# Replacements in a nanobody against a Chloroflexota nucleotidyltransferase

Target, a nucleotidyltransferase from unclassified Chloroflexota (possibly one domain of it): MKKEKIAESNLSLVQKFKQRLSAITGDVQIILFGSTARGDATEGSDIDICIIVPNLDRNIRDIILEIAWELSFEGGRVIAPVIVERKEIETGLLRFSPFFQTVTKEGIRV

Starting nanobody (VHH), 121 residues: QVQLVESGGGLVQAGGSLRLSCAASGRNLSSDSTGWFRQAPGKEREFVAVVSRILGFTDYAHSVKGRFTISRDNAKNTVYLQMNSLKPEDTAVYYCAVRSLLSPSSRPFYWGQGTQVTVSS

A model of the two together, with the target as the first chain:
């Protein structure tokens, strides 16, 4: 019961993240993974998200990290983003990563 | 032109360690993901480890996780694979790879020549 409220609160925060990031780039995918996605998050758990962007450079990375800091502060929970360029997981070397294979297959699309 | 040169392979006893190097020219390794793969005789080439560009995210095949560590030295334009607690089943030719500079392409990866690692029991 308390875990359900934590999961709902965490998802709401991630939806705000997507909303802010989409205002800057309109072709972003966010996948929730880790304890929140498994349903075993606690108040002390990080919110783990995988952010898939069409083009990744240092500017986009910095924007994402800034949004993560802002929303972590607002929500009182640490948002831990893993940032990847879409073609790295579709056709590049990260498609062989067990982590990205699991996240893309089993994570919760936001 | 991209060239990748692996080195550091050799014969080692089980339980031992080796550090492989992948030196690149014609490509800045910090600009793209770099991976290590291996191929044992009679087997398909399999994924070992990857380090991503920009954030340096790392991941490993389940069979080597906890024993192998991939790292990147941007100043030397070199990617390393530190292999600890080696087992006979780690015996293979090890290759590094990077994504093709221009996508999409019929050649999605550039590969090095490979370096032999042999682990004796």
């Amino acid at each position: 019961m308390k875990k359900e409220k934590i999961a709902e609160s965490n998802l709401s925060l991630v939806q705000k993240f997507k909303q802010r990031l989409s205002a800057i780039t309109g072709d972003v995918q966010i996948i929730l993974f880790g304890s929140t996605a498994r349903g075993d998050a606690t108040e002390g758990s990080d919110i783990d998200i995988c952010i898939i962007v069409p083009n990744l450079d240092r500017n986009i990375r910095d924007i994402i990290l800034e949004i993560a800091w802002e929303l972590s502060f607002e929500g009182g929970r640490v948002i831990a983003p893993v940032i990847v360029e879409r073609k790295e997981i579709e056709t590049g070397l990260l498609r062989f990563s067990p982590f990205f294979q699991t996240v893309t297959k089993e994570g919760i699309r936001v | 032109q991209v060239q990748l040169v692996e080195s550091g392979g050799g014969l080692v006893q089980a339980g031992g360690s080796l550090r492989l190097s992948c030196a690149a020219s014609g490509r800045n390794l910090s600009s793209d993901s770099t991976g290590w793969f291996r191929q044992a005789p009679g087997k398909e080439r399999e994924f070992v480890a990857v380090v991503s560009r920009i954030l340096g995210f790392t991941d490993y095949a389940h069979s080597v996780k906890g024993r192998f560590t991939i790292s990147r030295d941007n100043a030397k334009n070199t990617v390393y694979l530190q292999m600890n607690s080696l087992k006979p089943e780690d015996t293979a030719v090890y290759y590094c790879a990077v994504r093709s500079l221009l996508s999409p392409s019929s050649r999605p990866f550039y590969w090095g020549q490979g370096t032999q690692v042999t682990v004796s029991s």

Numbering is sequential along each chain, not by an antibody scheme. Every structure and binding effect described here is computed, not measured.

The target site combines a hydrophobic, largely helical patch (Leu93, Leu94, Phe96, Pro98, Phe99, Phe100) with charged residues (Glu85, Lys87, Glu88) and a loop at Leu56 and Asp57. The starting nanobody meets it through all three CDRs and framework Phe37 and Phe47. Each variant is compared with the parent sequence, the best design so far. Residues below belong to the binder unless marked as the target's.

## p.Arg107Ala

As a variant of the parent sequence, p.Arg107Ala is a stronger predicted binder. Neither arginine nor alanine at this CDR3 position makes a lasting contact with the target, so contacts do not explain the gain. Ala107 is carried forward.

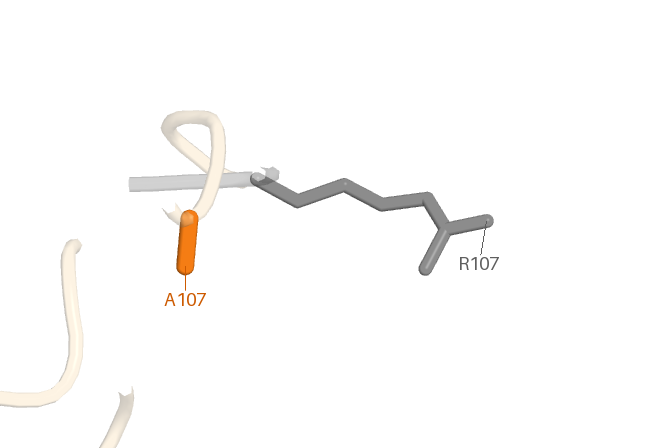
p.Arg107Ala, old side chain gray and new orange, with no target residue (otherwise blue) near enough to draw. Dashes in these pictures mark polar contacts in a single prediction; some don't hold up in repeat predictions, and the text doesn't count them.

## p.Ser33Ile + p.Ala97Tyr

Applied together, these replacements yield a far looser predicted binder. In the parent, CDR1 Ser33 hydrogen-bonds to target Glu88 and rests against target Leu93, which CDR3 Ala97 only grazes. The variant cannot be placed reliably. Two larger side chains may crowd this spot, but their effects are not separable.

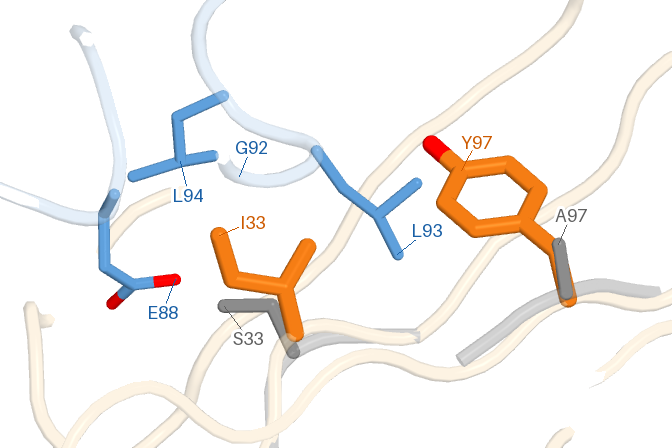
p.Ser33Ile + p.Ala97Tyr on the parent's pose, with target Glu88, Gly92, Leu93 and Leu94.

## p.Asn28Ser

For predicted binding, p.Asn28Ser is about neutral. This CDR1 position has no stable target contact with either polar side chain, which is consistent with the result. The parent sequence stays.

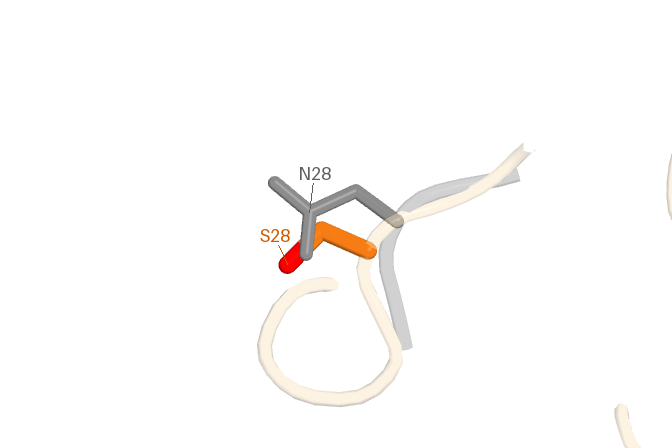
p.Asn28Ser, with no target residue near enough to draw.

## p.Thr34Asn + p.Phe109Pro

Under this variant, interaction with the target is predicted to be favoured. CDR1 position 34 only brushes target Leu93 before and after. In CDR3, proline gives up the packing of Phe109 against target Leu93 and Phe96.

Elsewhere, Arg53 trades a hydrogen bond to the target Leu56 backbone for one from its own backbone to target Glu88. Phe57 gains contact with target Val82, and Arg99 with target Leu93. The loops may settle better, though neither replacement can be credited alone. Both are carried forward.

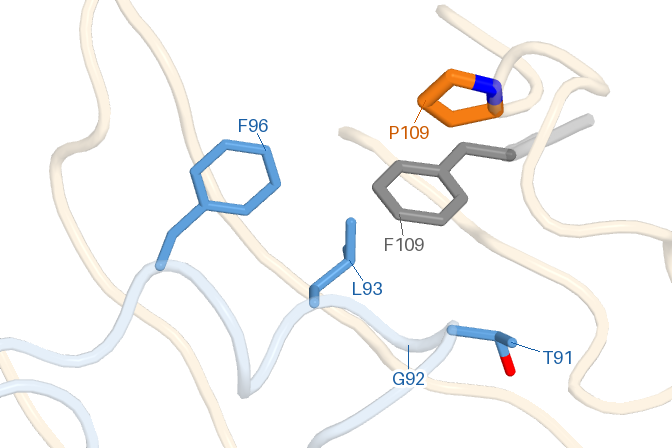
p.Phe109Pro, with target Thr91, Gly92, Leu93 and Phe96.

## p.Leu55Ser + p.Asp59Phe

Of the parent sequence and this CDR2 variant, neither is clearly the better predicted binder. Leu55 lies against target Leu56, Arg61 and Ile83; serine keeps only the last, adding a hydrogen bond to its backbone. Position 59 exchanges hydrogen bonds to target Ser97 and the target Phe99 backbone for hydrophobic contact with target Val82, Leu94 and Phe99.

Among neighbouring shifts, Ser52 gains a hydrogen bond to target Glu88, while Phe57 leaves target Phe99 and Phe100. Gains and losses plausibly cancel, and neither replacement is kept.

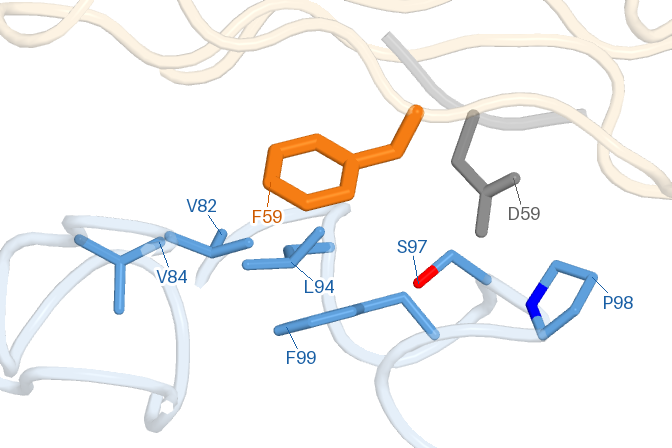
p.Asp59Phe, with target Val82, Leu94, Ser97 and Phe99.

## p.Leu101Lys

This variant is a weaker predicted binder than the parent sequence. CDR3 Leu101 rests against target Lys87 and Glu88. Lysine instead hydrogen-bonds to the target Leu56 backbone and, through its own backbone, to target Lys87. Meanwhile, Arg53 loses its salt bridge to target Glu85 and its bond to target Glu88. The new positive charge may compete with Arg53, at a cost that added packing elsewhere does not repay.

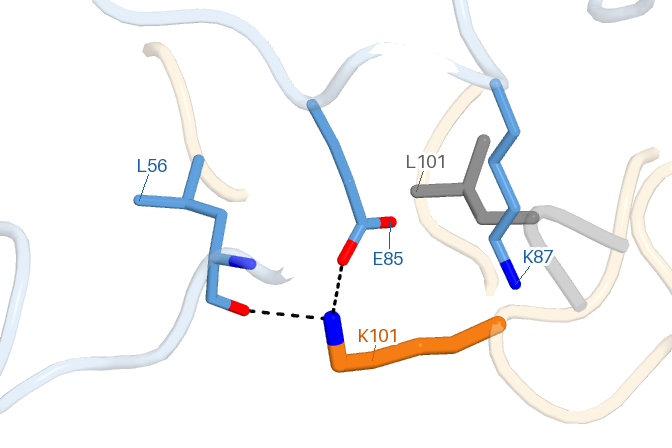
p.Leu101Lys, the parent laid onto the new pose, with target Leu56, Glu85 and Lys87.

## p.Asn34Val + p.Leu101Arg

Applied to the parent, this pair yields a much looser modelled binder. Asn34 has only a glancing contact with target Leu93, whereas Leu101 packs against target Lys87 and Glu88. No dependable pose emerges. A poorly tolerated positive charge at 101 would fit the lysine result, but Val34 may contribute.

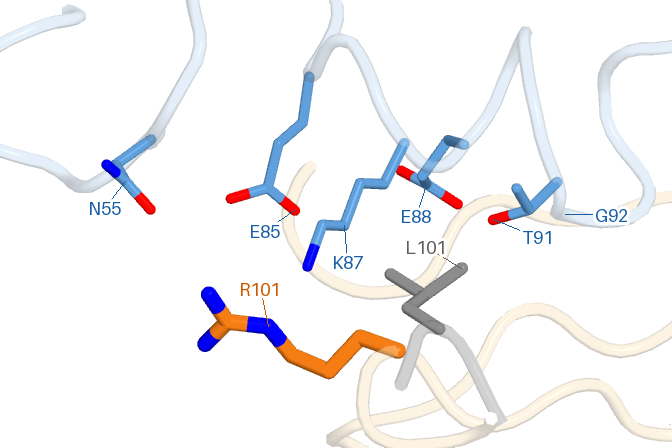
p.Leu101Arg on the parent's pose, with target Glu85, Lys87 and Glu88.

## p.Ser33Tyr

For predicted binding, p.Ser33Tyr is strongly detrimental. Ser33 in this parent hydrogen-bonds to target Glu88 and sits against target Gly92 and Leu93. The variant has no reliable pose. Tyrosine keeps a hydroxyl, but carries it on a ring that probably cannot fit here.

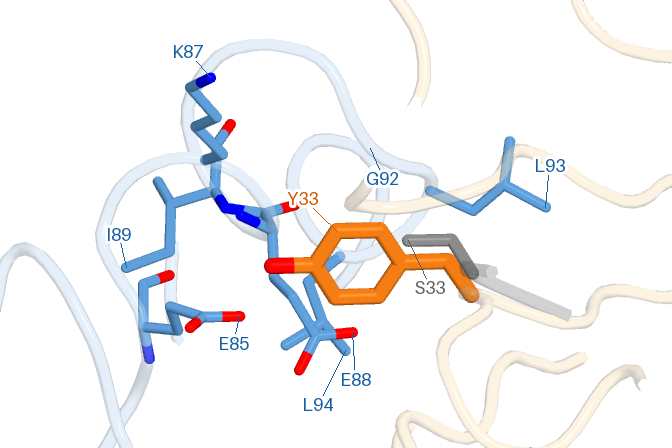
p.Ser33Tyr on the parent's pose, with target Glu88, Gly92 and Leu93.

## p.Asp59Tyr

Under p.Asp59Tyr, interaction is predicted to be heavily disfavoured. Asp59 hydrogen-bonds to target Ser97 and the target Phe99 backbone; with tyrosine, the binder's placement is uncertain. Lost bonds and bulk are an incomplete explanation, since phenylalanine is tolerated alongside Ser55. The extra hydroxyl, or the absence of that second replacement, may make the difference.

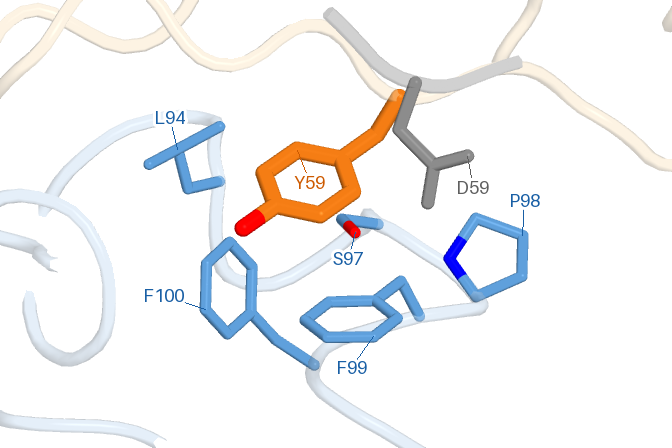
p.Asp59Tyr on the parent's pose, with target Leu94, Ser97, Pro98 and Phe99.

## p.Ser33Phe

Of the parent sequence and p.Ser33Phe, the better predicted binder is the parent, by far. Phenylalanine cannot reproduce serine's hydrogen bond to target Glu88, and no trustworthy pose results. As with tyrosine, crowding against target Gly92 and Leu93 is a likely cause.

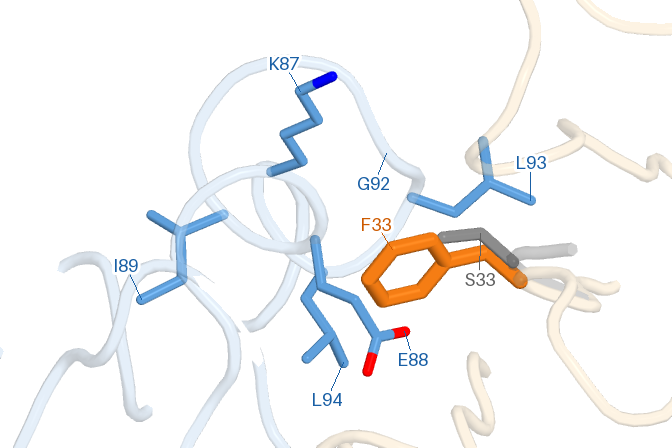
p.Ser33Phe on the parent's pose, with target Glu88, Gly92, Leu93 and Leu94.

## p.Ser33Leu + p.Asp59Ser

This variant is a far weaker predicted binder. It removes the hydroxyl that bonds to target Glu88 and the carboxylate that engages target Ser97 and Phe99, and its contacts cannot be assigned. The result fits the other enlargements at 33, although Ser59 may share the responsibility.

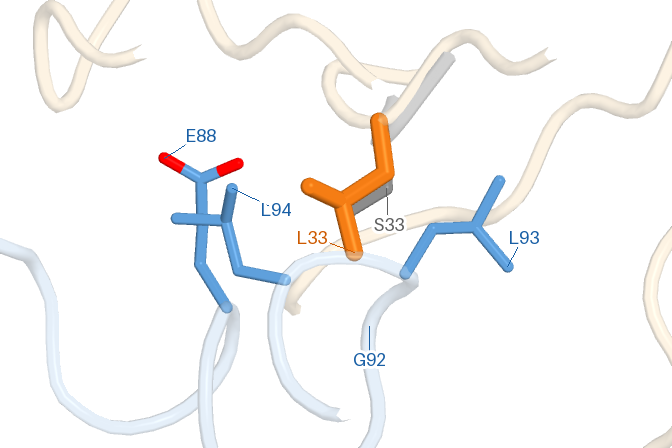
p.Ser33Leu on the parent's pose, with target Glu88, Gly92, Leu93 and Leu94.

## p.Phe57Leu

Applied to this binder, p.Phe57Leu yields predicted binding roughly equivalent to the parent's. CDR2 Phe57 packs against target Val82, Phe99 and Phe100, while leucine only skims target Val82, Ile83, Val84 and Phe100. The ring's closer packing therefore seems dispensable, at least with another hydrophobic residue in its place. Phe57 stays.

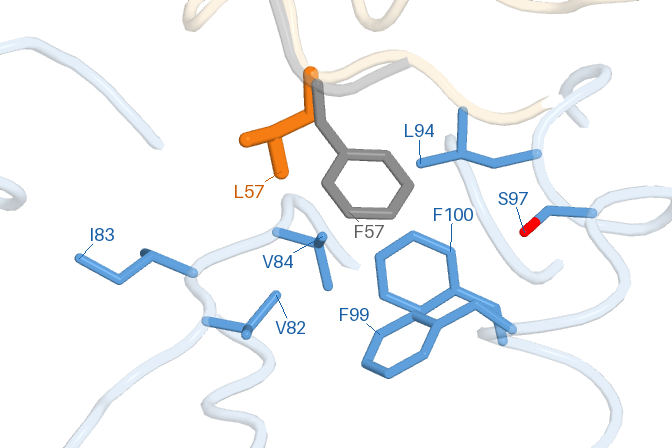
p.Phe57Leu, with target Val82, Ile83, Val84, Phe99 and Phe100.

## p.Arg53Tyr + p.Asp59Glu

For computed binding, this CDR2 pair is severely detrimental. Tyrosine removes the charge that pairs Arg53 with target Glu85. Glutamate keeps the charge of Asp59 but adds a carbon, possibly misaligning the bonds to target Ser97 and Phe99. The pose is unresolved, and either replacement could be responsible.

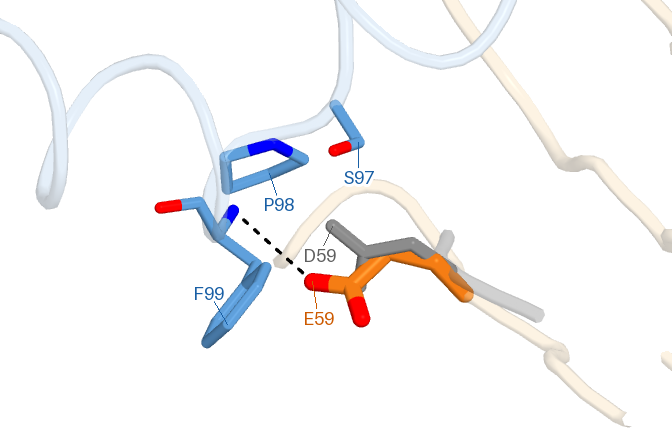
p.Asp59Glu, with target Ser97, Pro98 and Phe99.

## p.Arg53His + p.Leu101Lys

Under this variant, interaction is expected to be disfavoured. His53 holds no persistent contact, losing arginine's links to target Glu85 and Glu88. Lys101 gives up leucine's packing, takes over the salt bridge to target Glu85, and again hydrogen-bonds to target Leu56 and Lys87. This supports the idea that the two positions compete for one region, but the relocated salt bridge does not restore the parent's predicted binding.

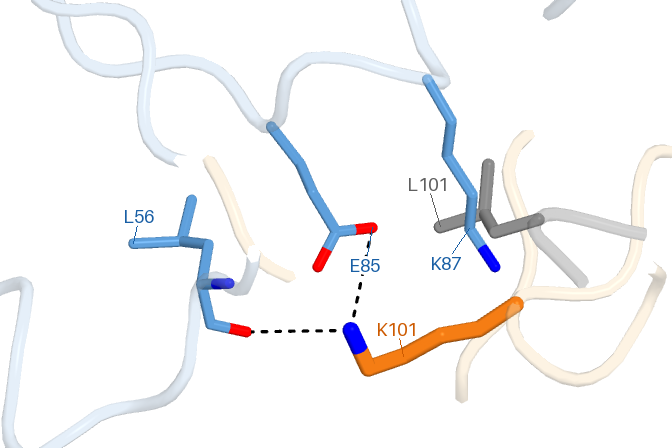
p.Leu101Lys, the parent laid onto the new pose, with target Leu56, Glu85 and Lys87.

## p.Leu55Gly

Of the parent sequence and p.Leu55Gly, the better predicted binder is the variant. Leucine's packing against target Leu56, Arg61 and Ile83 shrinks to a faint touch on target Arg61. However, Arg53 regains its hydrogen bond to the target Leu56 backbone, Ile54 meets target Asp57, and Phe57 reaches target Leu94. Glycine's small size and backbone freedom may let CDR2 seat these neighbours better. Gly55 is carried forward.

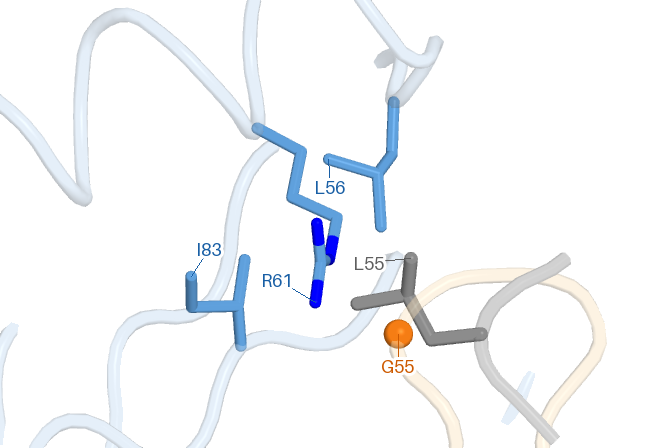
p.Leu55Gly, with target Leu56, Arg61 and Ile83.

## p.Ser106Pro

As a variant of the parent sequence, p.Ser106Pro is predicted to bind about equally well. Neither residue keeps contact with the target, and CDR3 apparently tolerates proline's restricted backbone here. Ser106 stays.

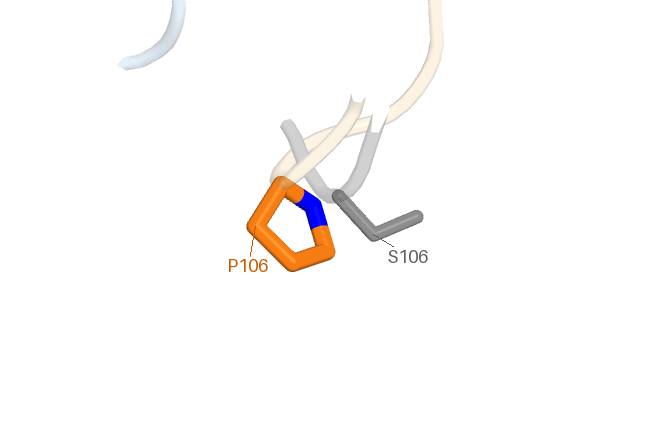
p.Ser106Pro, with no target residue near enough to draw.

## p.Val50Ile

Applied to the parent, p.Val50Ile yields a looser predicted binder. Both side chains at this CDR2 position lie against target Leu93 and Leu94, so the contacts do not explain the loss. The extra carbon may overfill a snug space.

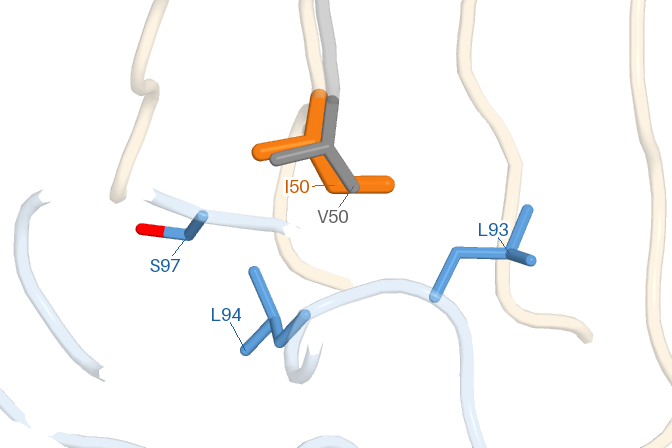
p.Val50Ile, with target Leu93, Leu94 and Ser97.

## p.Val98Thr

For predicted binding, p.Val98Thr is essentially neutral. Valine and the similarly shaped threonine both only graze target Leu93 from CDR3, so the added polarity probably matters little. Val98 stays.

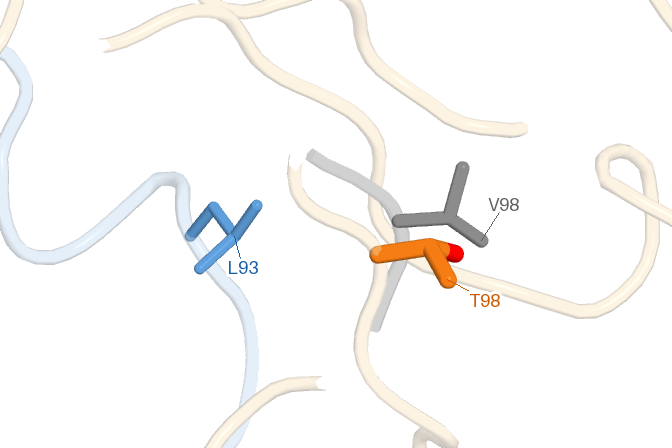
p.Val98Thr, with target Leu93.

## p.Thr34Asn + p.Leu55Gly + p.Arg107Ala + p.Phe109Pro

The best design overall carries these four replacements: QVQLVESGGGLVQAGGSLRLSCAASGRNLSSDSNGWFRQAPGKEREFVAVVSRIGGFTDYAHSVKGRFTISRDNAKNTVYLQMNSLKPEDTAVYYCAVRSLLSPSSAPPYWGQGTQVTVSS

It is predicted to bind far better than the starting nanobody, and its interface is modelled with confidence. None of the four new residues makes substantial target contact, which suggests that the gains are indirect.

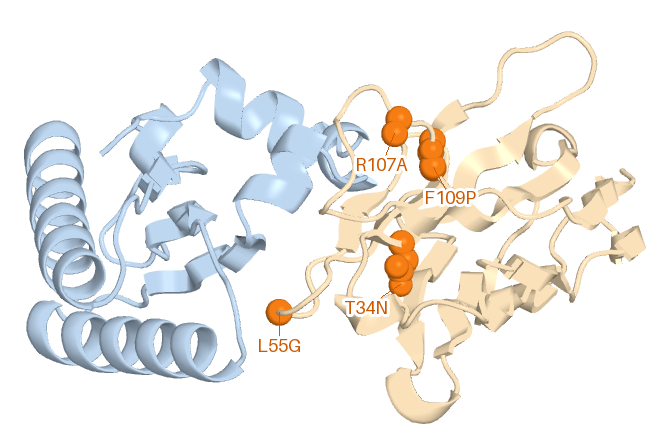
The whole final complex, target pale blue and binder pale orange, with side chains that differ from the start as orange spheres.

## What this target wants from a binder

The predictions favour hydrophobic cover for the target's nonpolar patch. Framework Phe37 and Phe47 meet target Phe96, Val50 meets target Leu93 and Leu94, and Phe57 reaches target Val82, Leu94, Phe99 and Phe100. Leucine serves about as well at 57, but valine is preferred to isoleucine at 50.

Around that patch, they favour a small serine at 33, which in the final model hydrogen-bonds to the target Leu93 backbone rather than target Glu88. Arginine suits 53, pairing with target Glu85, and leucine suits 101, against target Lys87 and Glu88. Aspartate at 59 bonds to target Ser97 and the target Phe99 backbone; the only variant that changes it without a predicted loss combines Phe59 with Ser55.

In the loops, the predictions favour Gly55, Ala107 and the pairing of Asn34 with Pro109, even where direct contacts are given up. They argue against bulky side chains at 33, positive charge at 101 and tyrosine at 59. Replacing Arg53 also looks risky, although that evidence comes only from paired replacements.